The starting design is a helical minibinder of 92 residues, set against an archaeal ribonuclease P protein component 1. Every complex here is a model, and every binding outcome is a prediction drawn from it, not a measurement.

Target: MHELTGLRVRVVLATDGGMIGMEGTVMNETRETLVIEDGHERIVPKRGTTFEFTLDDGSTSVLEGDAIAYRPEDRIKRAGDHRRRSRG

Starting design: SRERLREMVDDLRTAFAAKASALLEEVEDDPEFARFARRMLRRIEKIRTKRGLLSALRDVISWLEKNADTPEMERILGKMRLIYKHARALKQ

Predicted structure:
């Protein structure tokens, strides 16, 4: 069971403006997509999409689909890849 | 409908706030830039209308066009432009 499966989700930004406002329950997650159900299954790309999840306590969390483009078990590890954050 | 317009403004405002938060994280070590990002976040919190959304987006985009100097800031600028594009397309 994936961490996102079962959560309520809403699309708040997408490359395709027609997807904005789409909502439902996460039924499945692949490397590049979320499968969202609201009567029918819809396949939503992670990349280029901003999601608002409703957590079990009723609060919301906004996640960039680019940041979750891999399944948790397939997520690229970045240990040892220290990026500079200064403006120099 | 007016309710649908309000919902779409709210969705775009949510996305806008998320990108402004990302900007603050990117620039937090620069006091002048961080001050701008914090002020923008407070302004976004008060947005309720298409007009307010467009006005704040124009200001952030103009500021980023002048000041962006990292790849992440350029990526954020692109996202702000995407939000602006959709906000302009909102109709009753």
């Amino acid at each position: 069971m994936h961490e996102l499966t079962g959560l309520r989700v809403r699309v708040v930004l997408a490359t395709d403006g027609g997807m904005i406002g789409m909502e439902g329950t996460v039924m499945n997650e692949t490397r590049e997509t979320l499968v969202i159900e609201d009567g029918h299954e819809r396949i939503v790309p992670k990349r280029g999409t901003t999601f608002e999840f409703t957590l079990d306590d009723g609060s919301t969390s906004v996640l960039e689909g680019d940041a979750i483009a891999y399944r948790p078990e397939d997520r690229i590890k970045r240990a040892g890849d220290h990026r500079r954050r200064s403006r120099g | 409908s007016r309710e649908r317009l309000r919902e779409m403004v709210d969705d775009l405002r949510t996305a806008f706030a998320a990108k402004a938060s990302a900007l603050l994280e990117e620039v937090e070590d620069d006091p002048e830039f961080a001050r701008f990002a914090r002020r923008m976040l407070r302004r976004i919190e008060k947005i309720r209308t298409k007009r307010g959304l467009l006005s704040a987006l124009r200001d952030v985009i103009s500021w980023l066009e002048k000041n962006a100097d990292t790849p992440e800031m350029e990526r954020i600028l692109g996202k702000m432009r995407l939000i602006y594009k959709h906000a302009r397309a909102l109709k009753q």

The binder's first helix lies across the target's strands. Its Asp11 forms a salt bridge with target Arg10, its Thr14, Ala15 and Ala18 rest among target Val12, Leu13 and Val62, and its Lys19 reaches target Thr50 and Glu64. From the fourth helix, binder Leu82 and Ile83 meet target Leu13, Lys79 pairs with target Asp66, and His86 hydrogen-bonds to the backbone of target Ala14. Binder Phe33 and Asp69 touch Arg87 near the target's C-terminus.

What happens in the first trial, which changes the binder's phenylalanine 33 to leucine and aspartate 69 to isoleucine? Predicted affinity falls, and the starting design remains the running best. Phe33, in the second helix, lay against target Arg87, while Asp69, in a loop, formed a salt bridge with it. Neither replacement keeps a steady contact. Losing that hold may be the cost, though the two edits cannot be weighed separately.

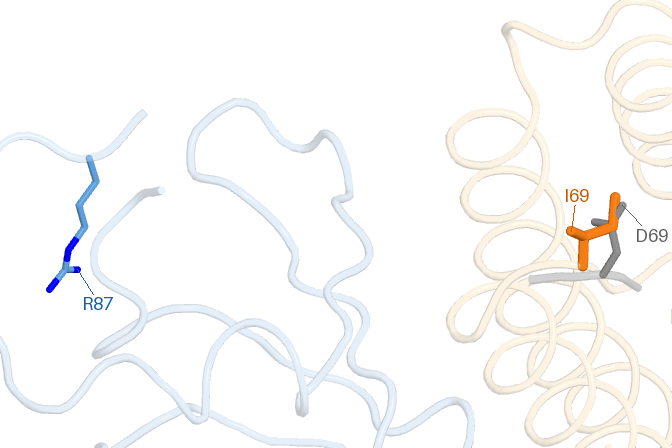
Aspartate 69 to isoleucine beside target Arg87, with the old side chain gray, the new one orange and the target's residues blue. In every panel, a dashed line is a polar contact in that particular model; the text counts only contacts that most of the models share.

What about alanine 37 to valine, in the binder's second helix? The variant is a far poorer predicted binder and is dropped. Neither side chain holds steadily to the target, yet the binder shifts position. The contacts offer no explanation; perhaps branched valine disturbs the binder's own helix packing.

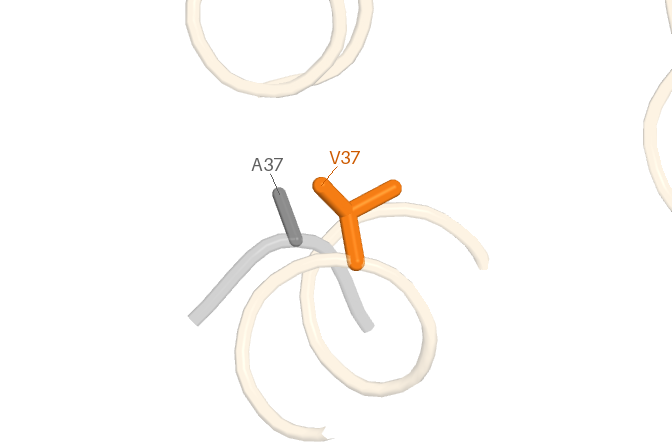
Alanine 37 to valine, with no target residue near enough to draw.

How does the binder fare with aspartate 11 to glutamate and methionine 73 to tyrosine? It is much less likely to bind, by the model, and neither edit stays. Asp11 paired with target Arg10 and lay against target Val12, while Met73, in the fourth helix, only grazed target Arg87. The variant cannot be placed reliably. Glutamate keeps the charge but may be too long, although the tyrosine could equally be responsible.

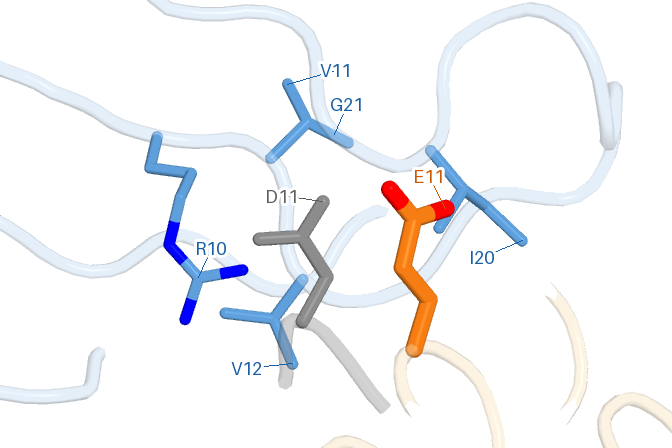
Aspartate 11 to glutamate, with target Arg10, Val12 and Ile20 among the residues shown.

And if the first helix reverses a charge, with glutamate 7 to arginine? Predicted affinity rises, making this the running best. Glu7 only brushed target Arg10, and Arg7 now puts a positive charge near that positive side chain. Like charges ordinarily repel, so the contacts do not account for the gain.

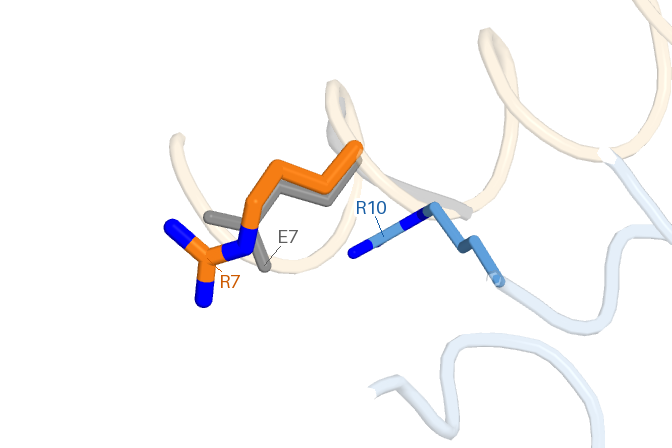
Glutamate 7 to arginine near target Arg10, with the old binder laid onto the new pose.

With Arg7 in place, what does leucine 12 to arginine do in the same helix? It is predicted to diminish binding sharply and is discarded. Binder Leu12 lightly touched target Val12, Leu13 and Ile20, and with arginine the model finds no convincing arrangement. A long, charged side chain probably suits those hydrocarbon neighbors badly.

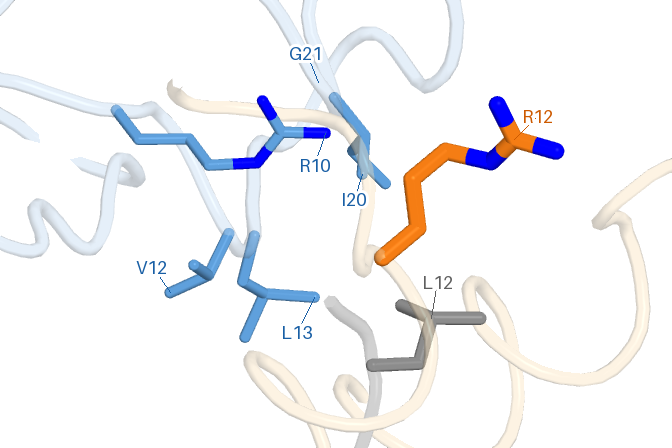
Leucine 12 to arginine, laid onto the earlier pose near target Val12, Leu13 and Ile20.

Where do the binder's glutamate 26 to tyrosine and histidine 86 to glutamine lead? Predicted affinity falls steeply, so the running best stands. Glu26, in the first helix, hardly reached target Arg84. His86 did more, hydrogen-bonding to the backbone of target Ala14 and Thr15 and resting against target Gly17 and Ile20. No dependable complex emerges for the variant. Losing a ring that both packs and hydrogen-bonds is a plausible cause, but neither edit is tested alone.

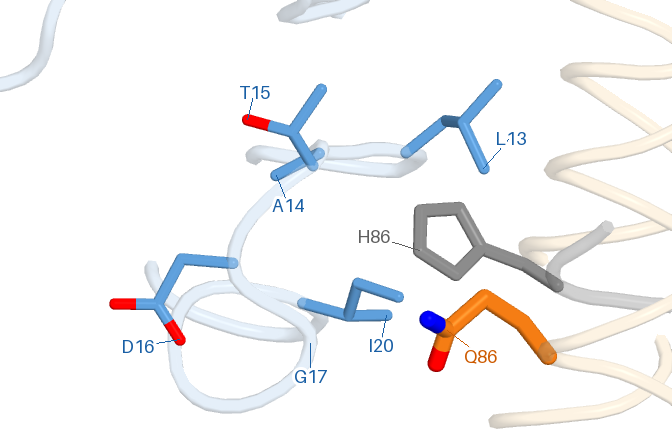
Histidine 86 to glutamine beside target Ala14, Thr15, Gly17 and Ile20.

What follows from alanine 15 to leucine, on the first helix's contact face? This is a much poorer predicted binder, and the alanine stays. Binder Ala15 sat against target Val12 and Leu13, whereas the leucine variant has no trustworthy placement. Leucine matches those neighbors chemically, so the likely trouble is size: a methyl group lets the helix lie close.

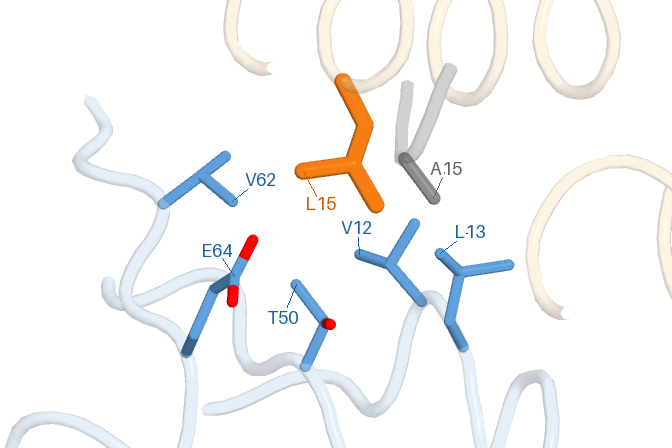
Alanine 15 to leucine, facing target Val12, Leu13, Thr50, Val62 and Glu64.

Farther along that helix, how does alanine 22 to methionine compare? Predicted affinity is about level, and the edit is not kept. Binder Ala22 had no lasting contact, and methionine merely skims target Glu64. This spot seems to have room for a longer side chain but little for it to grip.

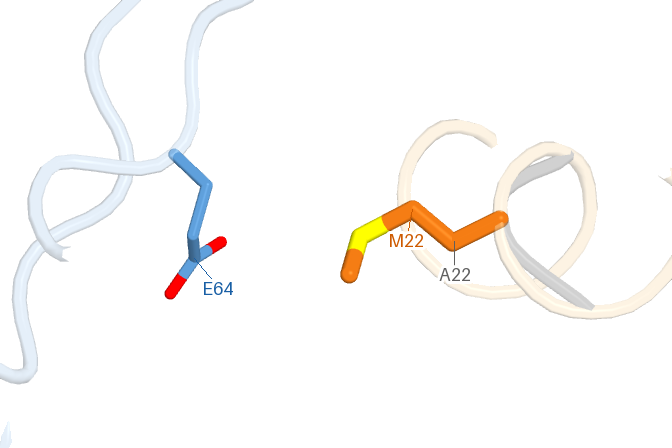
Alanine 22 to methionine near target Glu64, with the old binder laid onto the new pose.

What comes of pairing the binder's aspartate 11 to serine with phenylalanine 33 to isoleucine? The pair is predicted to boost binding, and both edits join Arg7 in the running best. Ser11 replaces the salt bridge to target Arg10 with a hydrogen bond and still rests on target Val12. Position 33 has no steady contact just before or after this edit.

The binder also shifts. Its Asp10 takes up a salt bridge with target Arg10, and its Met8 and Leu12 settle against target Ile20. In exchange, binder Lys19 loses its hydrogen bond to target Thr50, Lys79 its bridge to target Asp66, and Leu82 its contact with target Thr15. The smaller serine may permit this reseating, but the gain belongs to the pair.

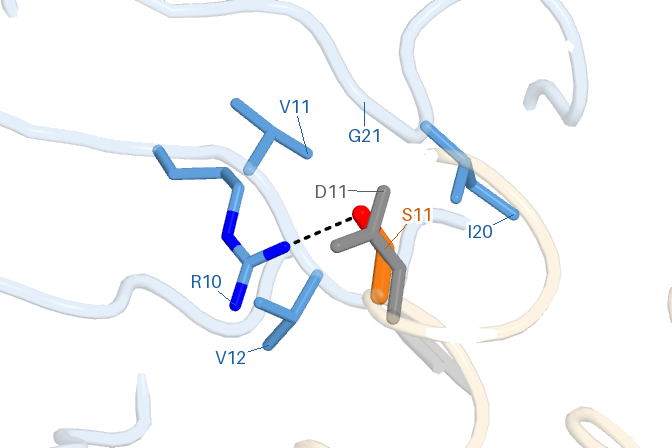
Aspartate 11 to serine, shown with target Arg10, Val12 and Ile20.

What does the same position make of serine 11 to tryptophan? The design becomes far less likely to bind, by the model, so serine remains. Binder Ser11 hydrogen-bonded to target Arg10 while lying against target Val12; with tryptophan, the model cannot settle on a complex. The bulky double ring probably has no room there.

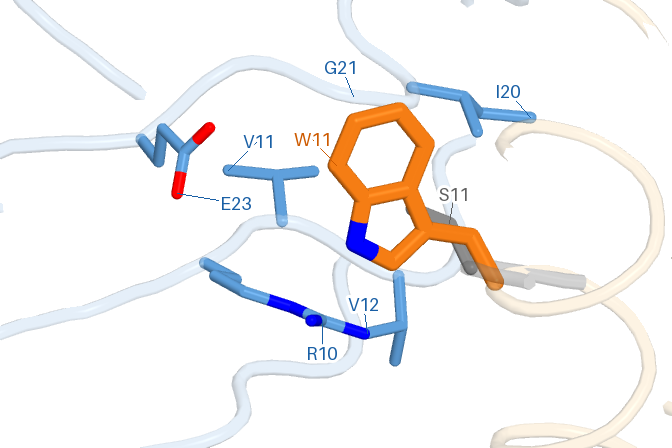
Serine 11 to tryptophan, near target Arg10, Val12, Ile20 and Glu23.

How do the binder's aspartate 10 to tyrosine and isoleucine 83 to valine play out? Together they are predicted to diminish binding greatly, and both are left behind. Tyr10 lies against target Arg10 but cannot make aspartate's salt bridge. Val83 still touches target Leu13, as isoleucine did, and binder Lys19 regains its hydrogen bond to target Thr50. The lost charge pair is a natural suspect, though the smaller valine may contribute.

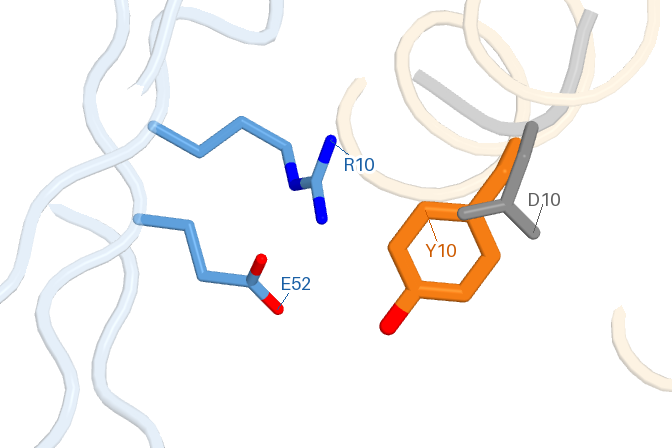
Aspartate 10 to tyrosine, with target Arg10 and Glu52.

What about aspartate 10 to glutamine on its own? Predicted affinity falls, and the running best keeps its aspartate. Neutral Gln10 makes no steady contact in place of the salt bridge, and binder Thr14 also loses its hydrogen bond to target Arg10. Both replacements at this position suggest that the negative charge helps hold that arginine.

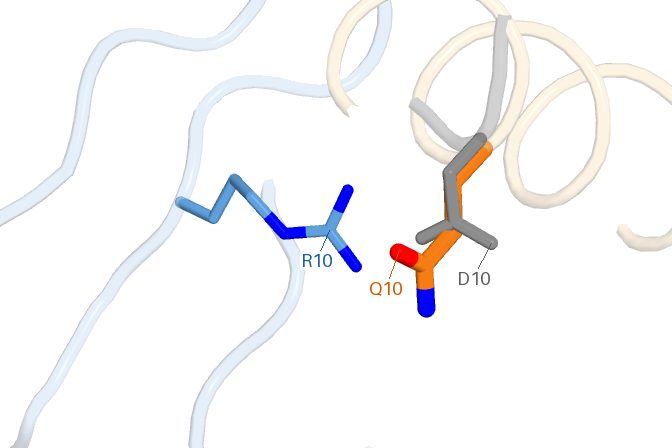
Aspartate 10 to glutamine beside target Arg10.

Next door, what is the effect of serine 11 to asparagine? The variant is about as likely to bind, by the model, and is not adopted. Asn11 keeps the contacts with target Arg10 and Val12 and also reaches target Ile20. Binder Lys79 and Leu82 recover target Asp66 and Thr15, respectively, while Leu12 loses target Ile20, Thr14 its bond to target Arg10, and His86 its contact with target Gly17. These trades appear to cancel, so either compact polar residue seems to serve.

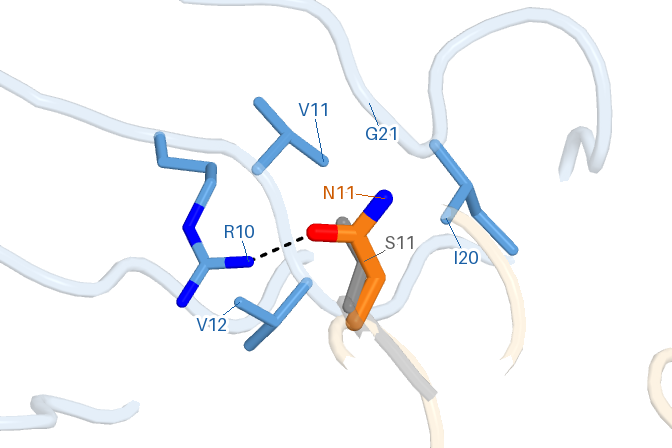
Serine 11 to asparagine, shown with target Arg10, Val12 and Ile20.

What happens when the edit swaps one isomer for another, leucine 12 to isoleucine? Predicted affinity drops a long way, and leucine is retained. Binder Leu12 rested against target Ile20, but isoleucine only grazes target Val12 and Ile20, and binder Met8 loses its Ile20 contact too. Isoleucine branches nearer the backbone, so shape seems to matter here as well as hydrophobicity.

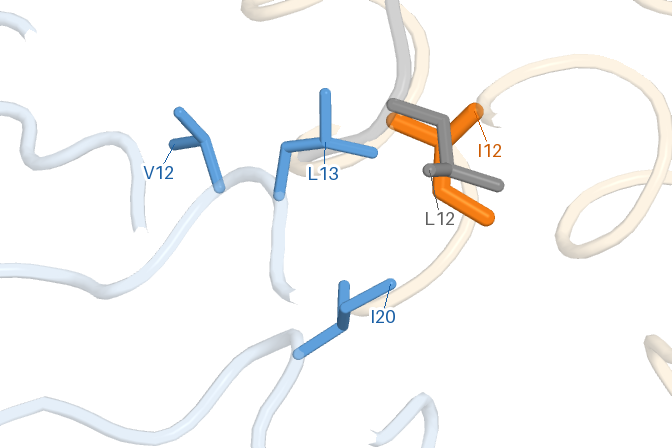
Leucine 12 to isoleucine, facing target Val12, Leu13 and Ile20.

How does the first helix take leucine 12 to asparagine together with alanine 15 to glutamine? The result is a far poorer predicted binder and is set aside. Binder Leu12 covered target Ile20, and Ala15 met target Val12 and Leu13; the variant has no reliable position on the target. Both edits bring polar amides to a hydrophobic surface, and glutamine adds bulk, so either or both could be responsible.

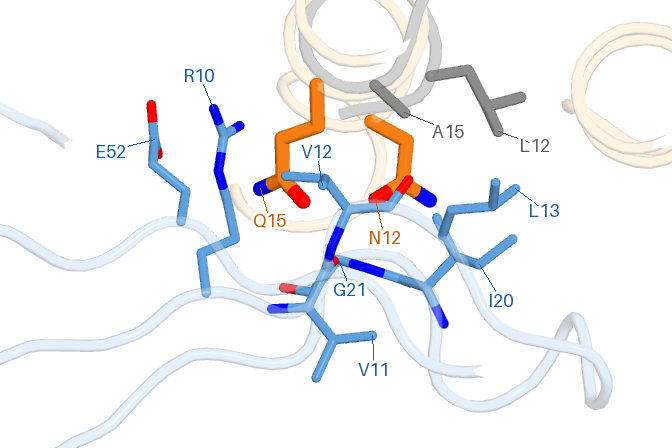
Leucine 12 to asparagine and alanine 15 to glutamine, laid onto the earlier pose near target Val12, Leu13 and Ile20.

And what does lysine 19 to tyrosine bring to that helix? It is predicted to boost binding and becomes the running best. Binder Lys19 formed a salt bridge with target Glu64. Tyr19 instead hydrogen-bonds to target Thr50 and Glu64 and lies against both, while binder Arg75 gains a salt bridge to Glu64. The gain plausibly comes from combining a ring that packs with a hydroxyl that bonds, as another residue supplies the charge.

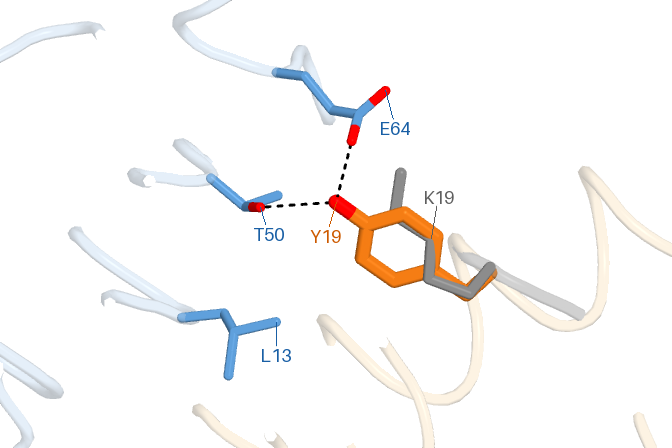
Lysine 19 to tyrosine, with target Leu13, Thr50 and Glu64.

That design is the best overall, carrying glutamate 7 to arginine, aspartate 11 to serine, lysine 19 to tyrosine and phenylalanine 33 to isoleucine. It is a far better predicted binder than the start, and the model is confident of its interface.

Final design: SRERLRRMVDSLRTAFAAYASALLEEVEDDPEIARFARRMLRRIEKIRTKRGLLSALRDVISWLEKNADTPEMERILGKMRLIYKHARALKQ

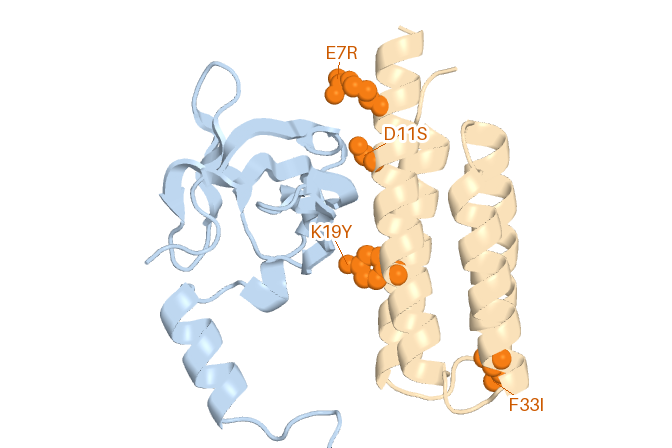
The whole final complex, with the target pale blue, the binder pale orange and the side chains that differ from the start as orange spheres.

So what does this target want? The predictions favor a close-fitting hydrophobic center: binder Met8 and Leu12 against target Ile20, small Ala15 against target Val12, Ala18 against target Val62, and Leu82 and Ile83 against target Leu13. Around it they favor well-placed polar groups. Target Arg10 takes a negative charge at binder position 10, a compact serine or asparagine at 11, and a hydrogen bond from Thr14. Target Thr50 and Glu64 suit tyrosine at binder position 19, with Arg75 and Lys79 pairing with the glutamate. Binder His86 holds the backbone of target Ala14, though its worth is not isolated. Arginine is favored over glutamate at binder position 7, for reasons the contacts leave open.

The predictions argue against bulk at binder positions 11 and 15, against charge or branching near the backbone at 12, and against removing the acid at 10. They also disfavor valine at 37, a reminder that a residue need not touch the target to affect predicted binding.